Side-chain replacements in a nanobody against a Bacteroidales DUF3127 protein

The surface this nanobody covers is made mostly of β-strands, with a few adjoining loop residues, and mixes aliphatic, aromatic and charged side chains. It belongs to a DUF3127 domain-containing protein from unclassified Bacteroidales, and the sequence shown may be a single domain of it. All structures and binding outcomes here are computed, not measured.

Target: MEIIGKIVVVLPVQTGANKSGKAWSKQVYVLEETDARYPQKVVFELFGEQRIKDADLHIDEVVKLYFSIDGSEYNGKWYSKNNGFRVEKQ

Starting nanobody: QVQLVESGGGLVQAGASLRLSCAASGSISEGGIAYEGWYRQAPGKQRELVAAINLNRGELNYADSVKGRFTISRDRAKNMVYLQMNSLKPEDTAVYYCNFLGLNPRHITLSWGQGTQVTVSS

Folding the sequences together gives this model.
Amino acid sequence: MEIIGKIVVVLPVQTGANKSGKAWSKQVYVLEETDARYPQKVVFELFGEQRIKDADLHIDEVVKLYFSIDGSEYNGKWYSKNNGFRVEKQ
Amino acid sequence: QVQLVESGGGLVQAGASLRLSCAASGSISEGGIAYEGWYRQAPGKQRELVAAINLNRGELNYADSVKGRFTISRDRAKNMVYLQMNSLKPEDTAVYYCNFLGLNPRHITLSWGQGTQVTVSS
């Protein structure tokens, strides 16, 4: 899926380690639609240190976001997240 | 809706300290993830994260440029967030903005304050 919008929030990079001790990074952003009659806000994440560095996203930048929606279950509750896999600065 | 009001900015000499305050009022969502933070924007530069606190876990995060000099803290009872800025440098000159982000399963609450000027002269 694709959306064009302005980056309006950049949260701190989060880090941790998986079960095998391999480090991971993710960063959560909020994008606000541009050129829409009723602009929506989309929360998305970038996973991986290199993806975060390559995207180099800053507040007020207008981007085209390519993302997938993923559902997951935890303790009987379902959650949805938007996984960014490509970002193009406009 | 959350309203944010910053205070505590001013003109100071290099090496001085300032304490910024952010008063939050209005509807603060429950049952979600919430962040409050300080961002800054120098003339001709992009707005950058300075410090943030995860209001659920109390986790603190700082930009590398301010680590060891700035401290973010929260007074939960007063709904206040502070930024203690020590050992100020001319490079810290910027408008400082308070930010609230609430991530609720049903909606996103995003608020910015109007900003407070910090000027550090050499």

Numbering is sequential along each chain, with no antibody scheme applied. Each variant is built on the baseline, the best design so far, and compared with it. All replacements are in the nanobody.

1. L110P, in CDR3, is predicted to destabilize the complex severely. The leucine lies against target V8, V9 and K41, whereas with proline no reliable binding arrangement emerges. Proline has a shorter reach and restricts the backbone, and either could spoil the fit.

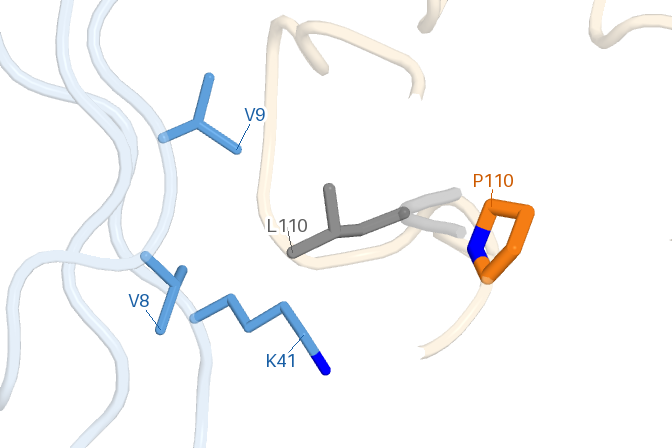
L110P laid onto the earlier design's pose beside target V8, V9 and K41, with the old side chain gray, the new one orange and target residues blue. Only one of the repeated predictions is pictured each time, with dashes for its possible hydrogen bonds; the description keeps to bonds found in a majority of the models.

2. N61R and L110M together come out far behind in the prediction. N61, in CDR2, rests on target loop residue P12, and L110 covers V8, V9 and K41. Arginine adds length and charge, methionine swaps a branched side chain for a flexible one, and the nanobody's placement becomes uncertain. Either replacement could be responsible.

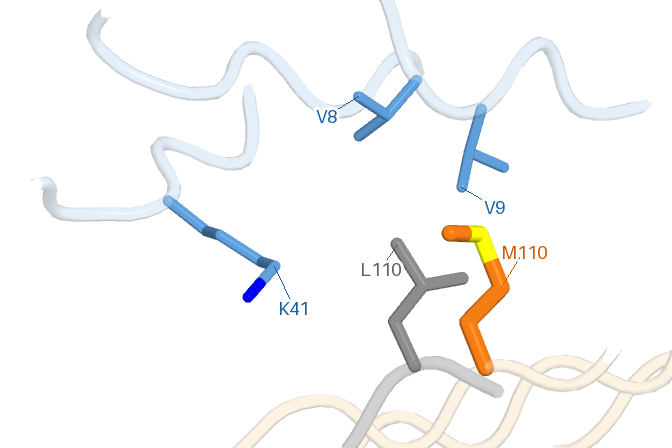
L110M beside target V8, V9 and K41.

3. With Y35D, in CDR1, computed binding goes down sharply. The tyrosine lies on target L11, and the aspartate variant has no dependable position on the target. A short, charged side chain is probably a poor substitute for a broad ring over a leucine.

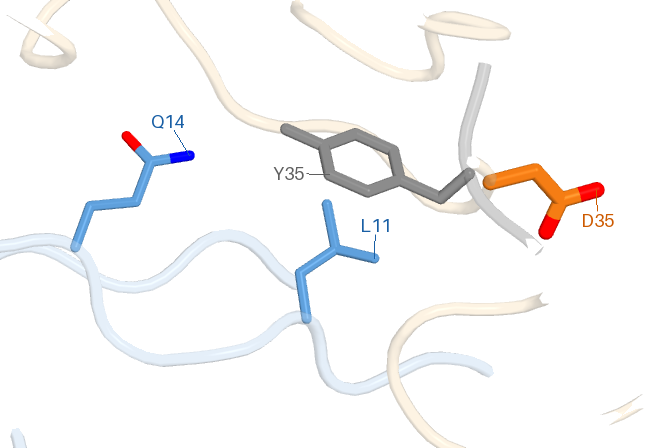
Y35D with target L11 and Q14.

4. N61W is predicted to be harmful. The asparagine's contact with target P12 gives way to an uncertain binding arrangement. Aromatic rings often stack well on proline, but this spot may lack room for a large side chain, which would also fit the earlier arginine variant.

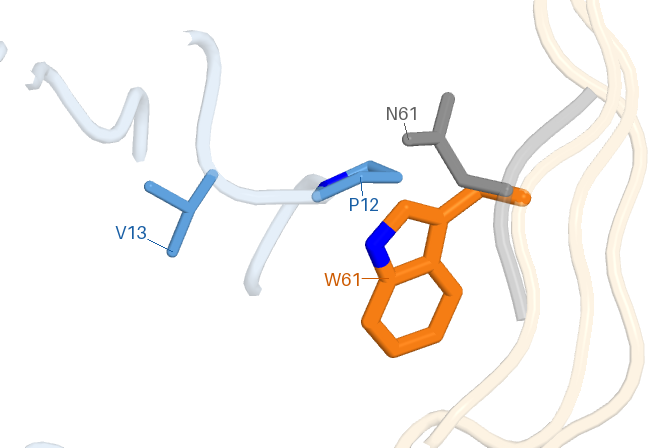
N61W next to target P12 and V13.

5. For N61Y with L101R, predicted affinity falls steeply. Tyrosine again puts bulk beside target P12, while arginine replaces a CDR3 leucine nestled among target V9, L11 and V30. No convincing complex results. Burying a charge among these nonpolar residues is likely to be costly, but the two effects cannot be separated.

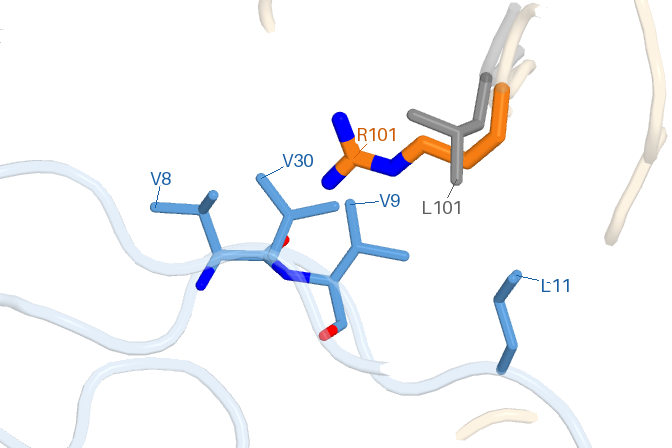
L101R laid onto the earlier design's pose, with target V8, V9, L11 and V30.

6. L110Q comes out well behind in the prediction. Glutamine is close to leucine in size, yet the contacts with target V8, V9 and K41 give way to an unresolved binding mode. Its polar amide presumably suits the two valines poorly.

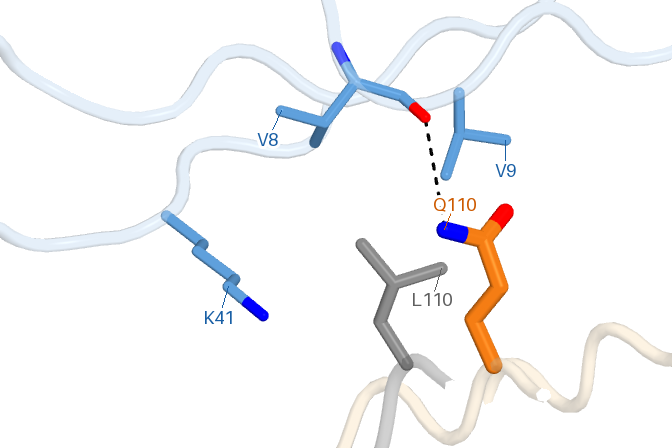
L110Q near target V8, V9 and K41.

7. R106G, in CDR3, is predicted to stabilize the complex. Neither the arginine nor the glycine makes lasting contact with the target, but the neighboring nanobody residue P105 now settles against target K77 and Y79. Glycine may let the loop bend into this position, and removing a positive charge may ease its approach to the lysine. R106G joins the baseline.

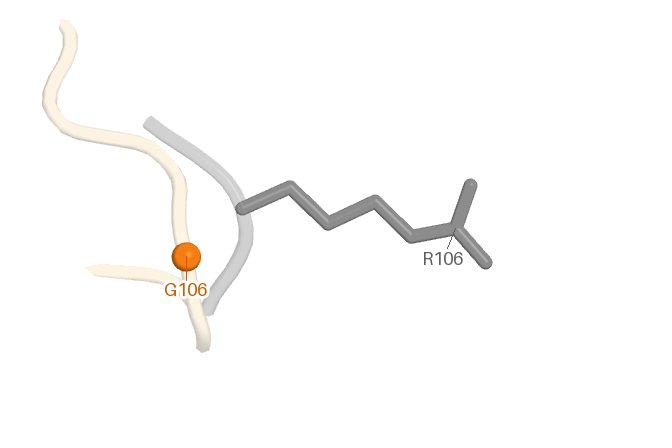
R106G, with no target residue close enough to be drawn.

8. L110D sends computed binding far down. Leucine's contacts with target V8, V9 and K41 are exchanged for a complex too uncertain to interpret. Aspartate could in principle pair with the lysine, but the site seems to call for nonpolar contact, which the valines and the lysine's hydrocarbon stem both offer.

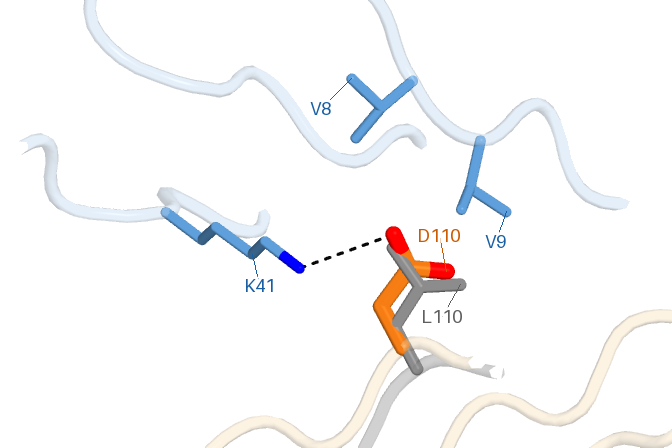
L110D alongside target V8, V9 and K41.

9. Y35Q combined with N104D is predicted to be very harmful. In the baseline, Y35 covers target L11, while N104, in CDR3, only grazes target K77 and Y79. The variant finds no well-defined position. Losing the ring at 35 would echo Y35D, although the new charge at 104 may also contribute.

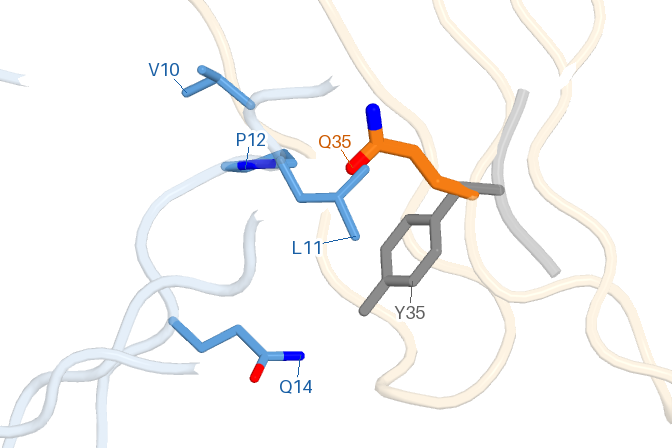
Y35Q laid onto the earlier design's pose, with target V10, L11, P12 and Q14.

10. With G32Y, in CDR1, predicted affinity rises. The glycine only brushes target K77 and Y79, whereas the tyrosine lies against Y74 and Y79. The backbone of nanobody G31 also gains a hydrogen bond to target Y74, and Y35 reaches target P12, though L110 loses contact with V8. Adding a ring beside two target rings plausibly outweighs that loss. G32Y is carried forward.

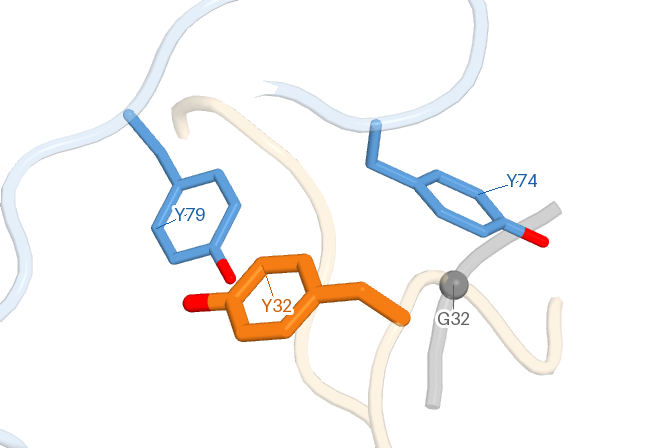
G32Y with target Y74 and Y79, the old binder laid onto the new pose.

11. N99Y, in CDR3, is predicted to destabilize the complex greatly. The asparagine makes only marginal contact with target V9, and with tyrosine the nanobody cannot be placed reliably. A light contact does not guarantee spare room, and the ring may crowd the interface or disturb the base of the loop.

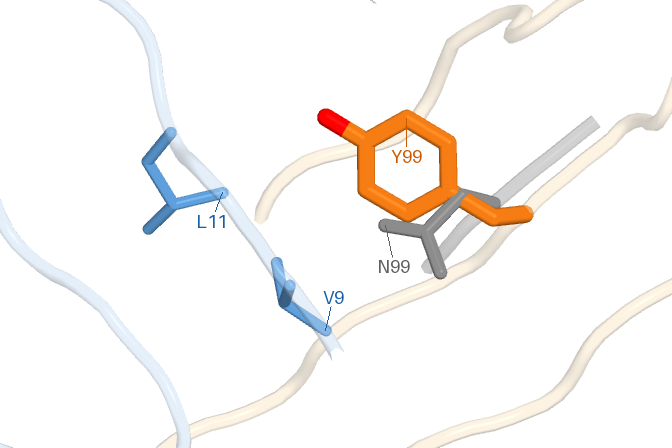
N99Y near target V9 and L11.

12. Computed binding goes down with G31D, in CDR1. The glycine's backbone hydrogen bond to target Y74 disappears, and aspartate makes no persistent contact in its place. Nanobody Y32 also leaves target Y74 and Y79, and Y35 leaves P12, although L110 regains V8. The loop may need glycine's backbone freedom to present its tyrosines.

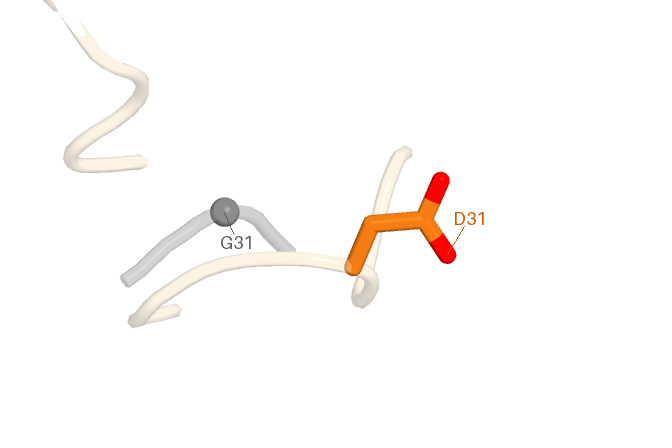
G31D, the old binder laid onto the new pose, with no target residue close enough to be drawn.

13. G31F comes out behind in the prediction. The backbone hydrogen bond to target Y74 is lost here too, and the phenylalanine finds no stable partner. Since an acidic and an aromatic side chain give similar outcomes, the likely common cause is the loss of glycine's small size or flexibility.

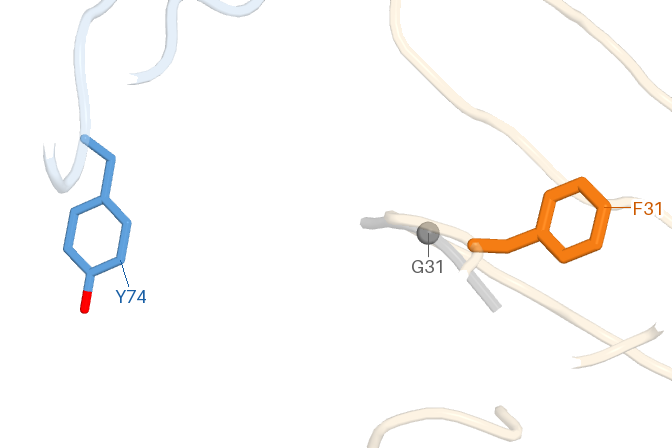
G31F beside target Y74.

14. When N99Y is paired with I108V, predicted affinity falls a long way. Tyrosine replaces the asparagine at the edge of target V9, and valine shortens a CDR3 side chain that rests on target K41 and V43. The resulting complex is poorly defined. N99Y alone already causes a large predicted loss, so little can be learned about the valine.

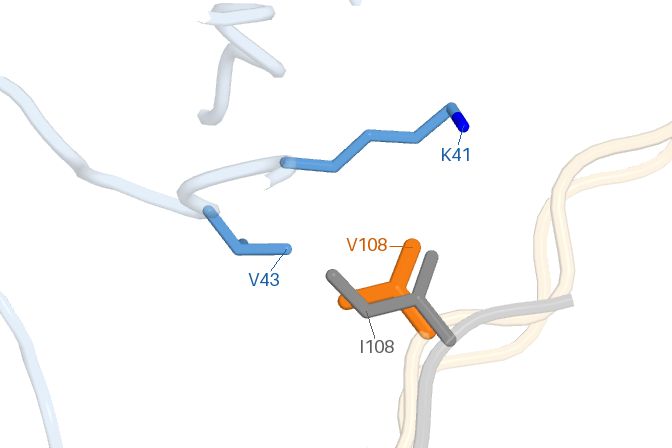
I108V with target K41 and V43.

15. L103Y and I108L, both in CDR3, are together predicted to be helpful. Position 103 touches target V43 before and after, and position 108 keeps K41 and V43. The hydrogen bond from nanobody G31 to target Y74 is lost, so that bond appears dispensable. The new shapes may cover V43 more snugly, but the contacts do not explain the gain, and neither replacement can be credited alone. Both enter the baseline.

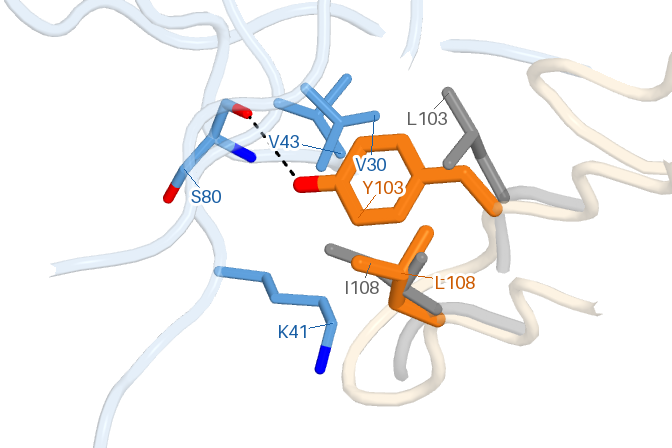
I108L and L103Y with target V30, K41, V43 and S80.

16. L110Q, now on the updated baseline, comes out far behind in the prediction. The leucine sits on target V8, V9 and K41, and glutamine once more leaves the binding mode unsettled. The changes elsewhere in CDR1 and CDR3 do not appear to relax the preference for leucine here.

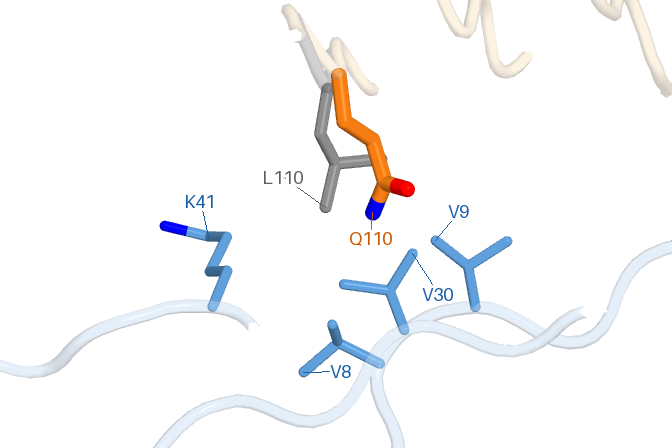
L110Q laid onto the earlier design's pose, with target V8, V9, V30 and K41.

17. E30V, in CDR1, is predicted to be harmless, leaving computed binding about level. Neither glutamate nor valine engages the target consistently, which probably explains why trading a charge for a nonpolar group matters so little. The baseline keeps E30.

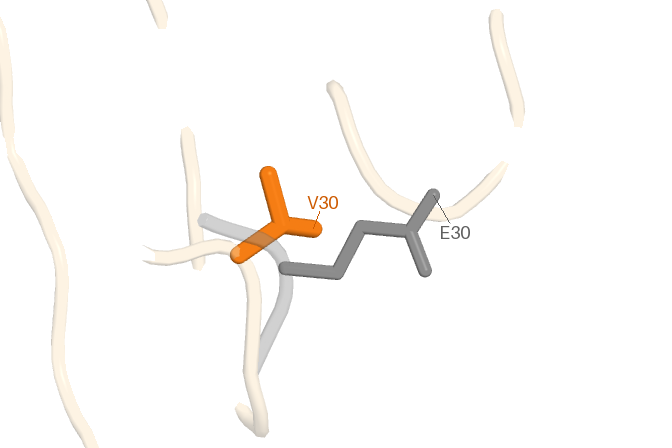
E30V, with no target residue near enough to be drawn.

The best design is variant 15, which carries G32Y, L103Y, R106G and I108L. It comes out far ahead of the starting nanobody in the prediction, and its modelled interface is well defined.

Final nanobody: QVQLVESGGGLVQAGASLRLSCAASGSISEGYIAYEGWYRQAPGKQRELVAAINLNRGELNYADSVKGRFTISRDRAKNMVYLQMNSLKPEDTAVYYCNFLGYNPGHLTLSWGQGTQVTVSS

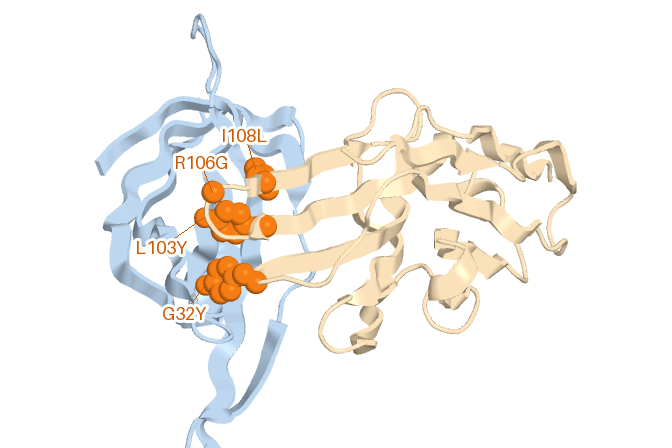
The whole final complex, with the target pale blue, the nanobody pale orange and side chains that differ from the start as orange spheres.

The predictions favor nonpolar cover over the target's aliphatic strands. Nanobody L110 lies on V8, V9 and K41, L101 on L11 and V30, and Y35 on L11 and P12. Beside them, Y103 and L108 share target V43, with L108 also touching K41. The evidence is firmest for leucine at 110 and also supports the ring at 35, while 101, 103 and 108 are changed only in pairs.

At the target's tyrosines, the predictions favor an aromatic partner and flexible loops. In the final model, nanobody Y32 lies against Y74 and Y79 and hydrogen-bonds to S72, N104 hydrogen-bonds to Y79, and P105 rests on K77 and Y79. The glycines at 31 and 106 probably help position these residues.

The rest of the interface comes from CDR2 and the framework. Nanobody L49, A52 and N61 surround target P12, while Y39, R47 and W112 meet I59. Y39 also hydrogen-bonds to the backbone of V10, and Q46 touches H58. Of these nanobody positions only 61 is varied, so the others' importance is inferred from the model alone.

The predictions argue against proline or polar side chains at 110, aspartate at 35, large rings at 61 and 99, and giving up the glycine at 31. Overall, they favor keeping the nonpolar center intact and extending contact toward target Y74 and Y79.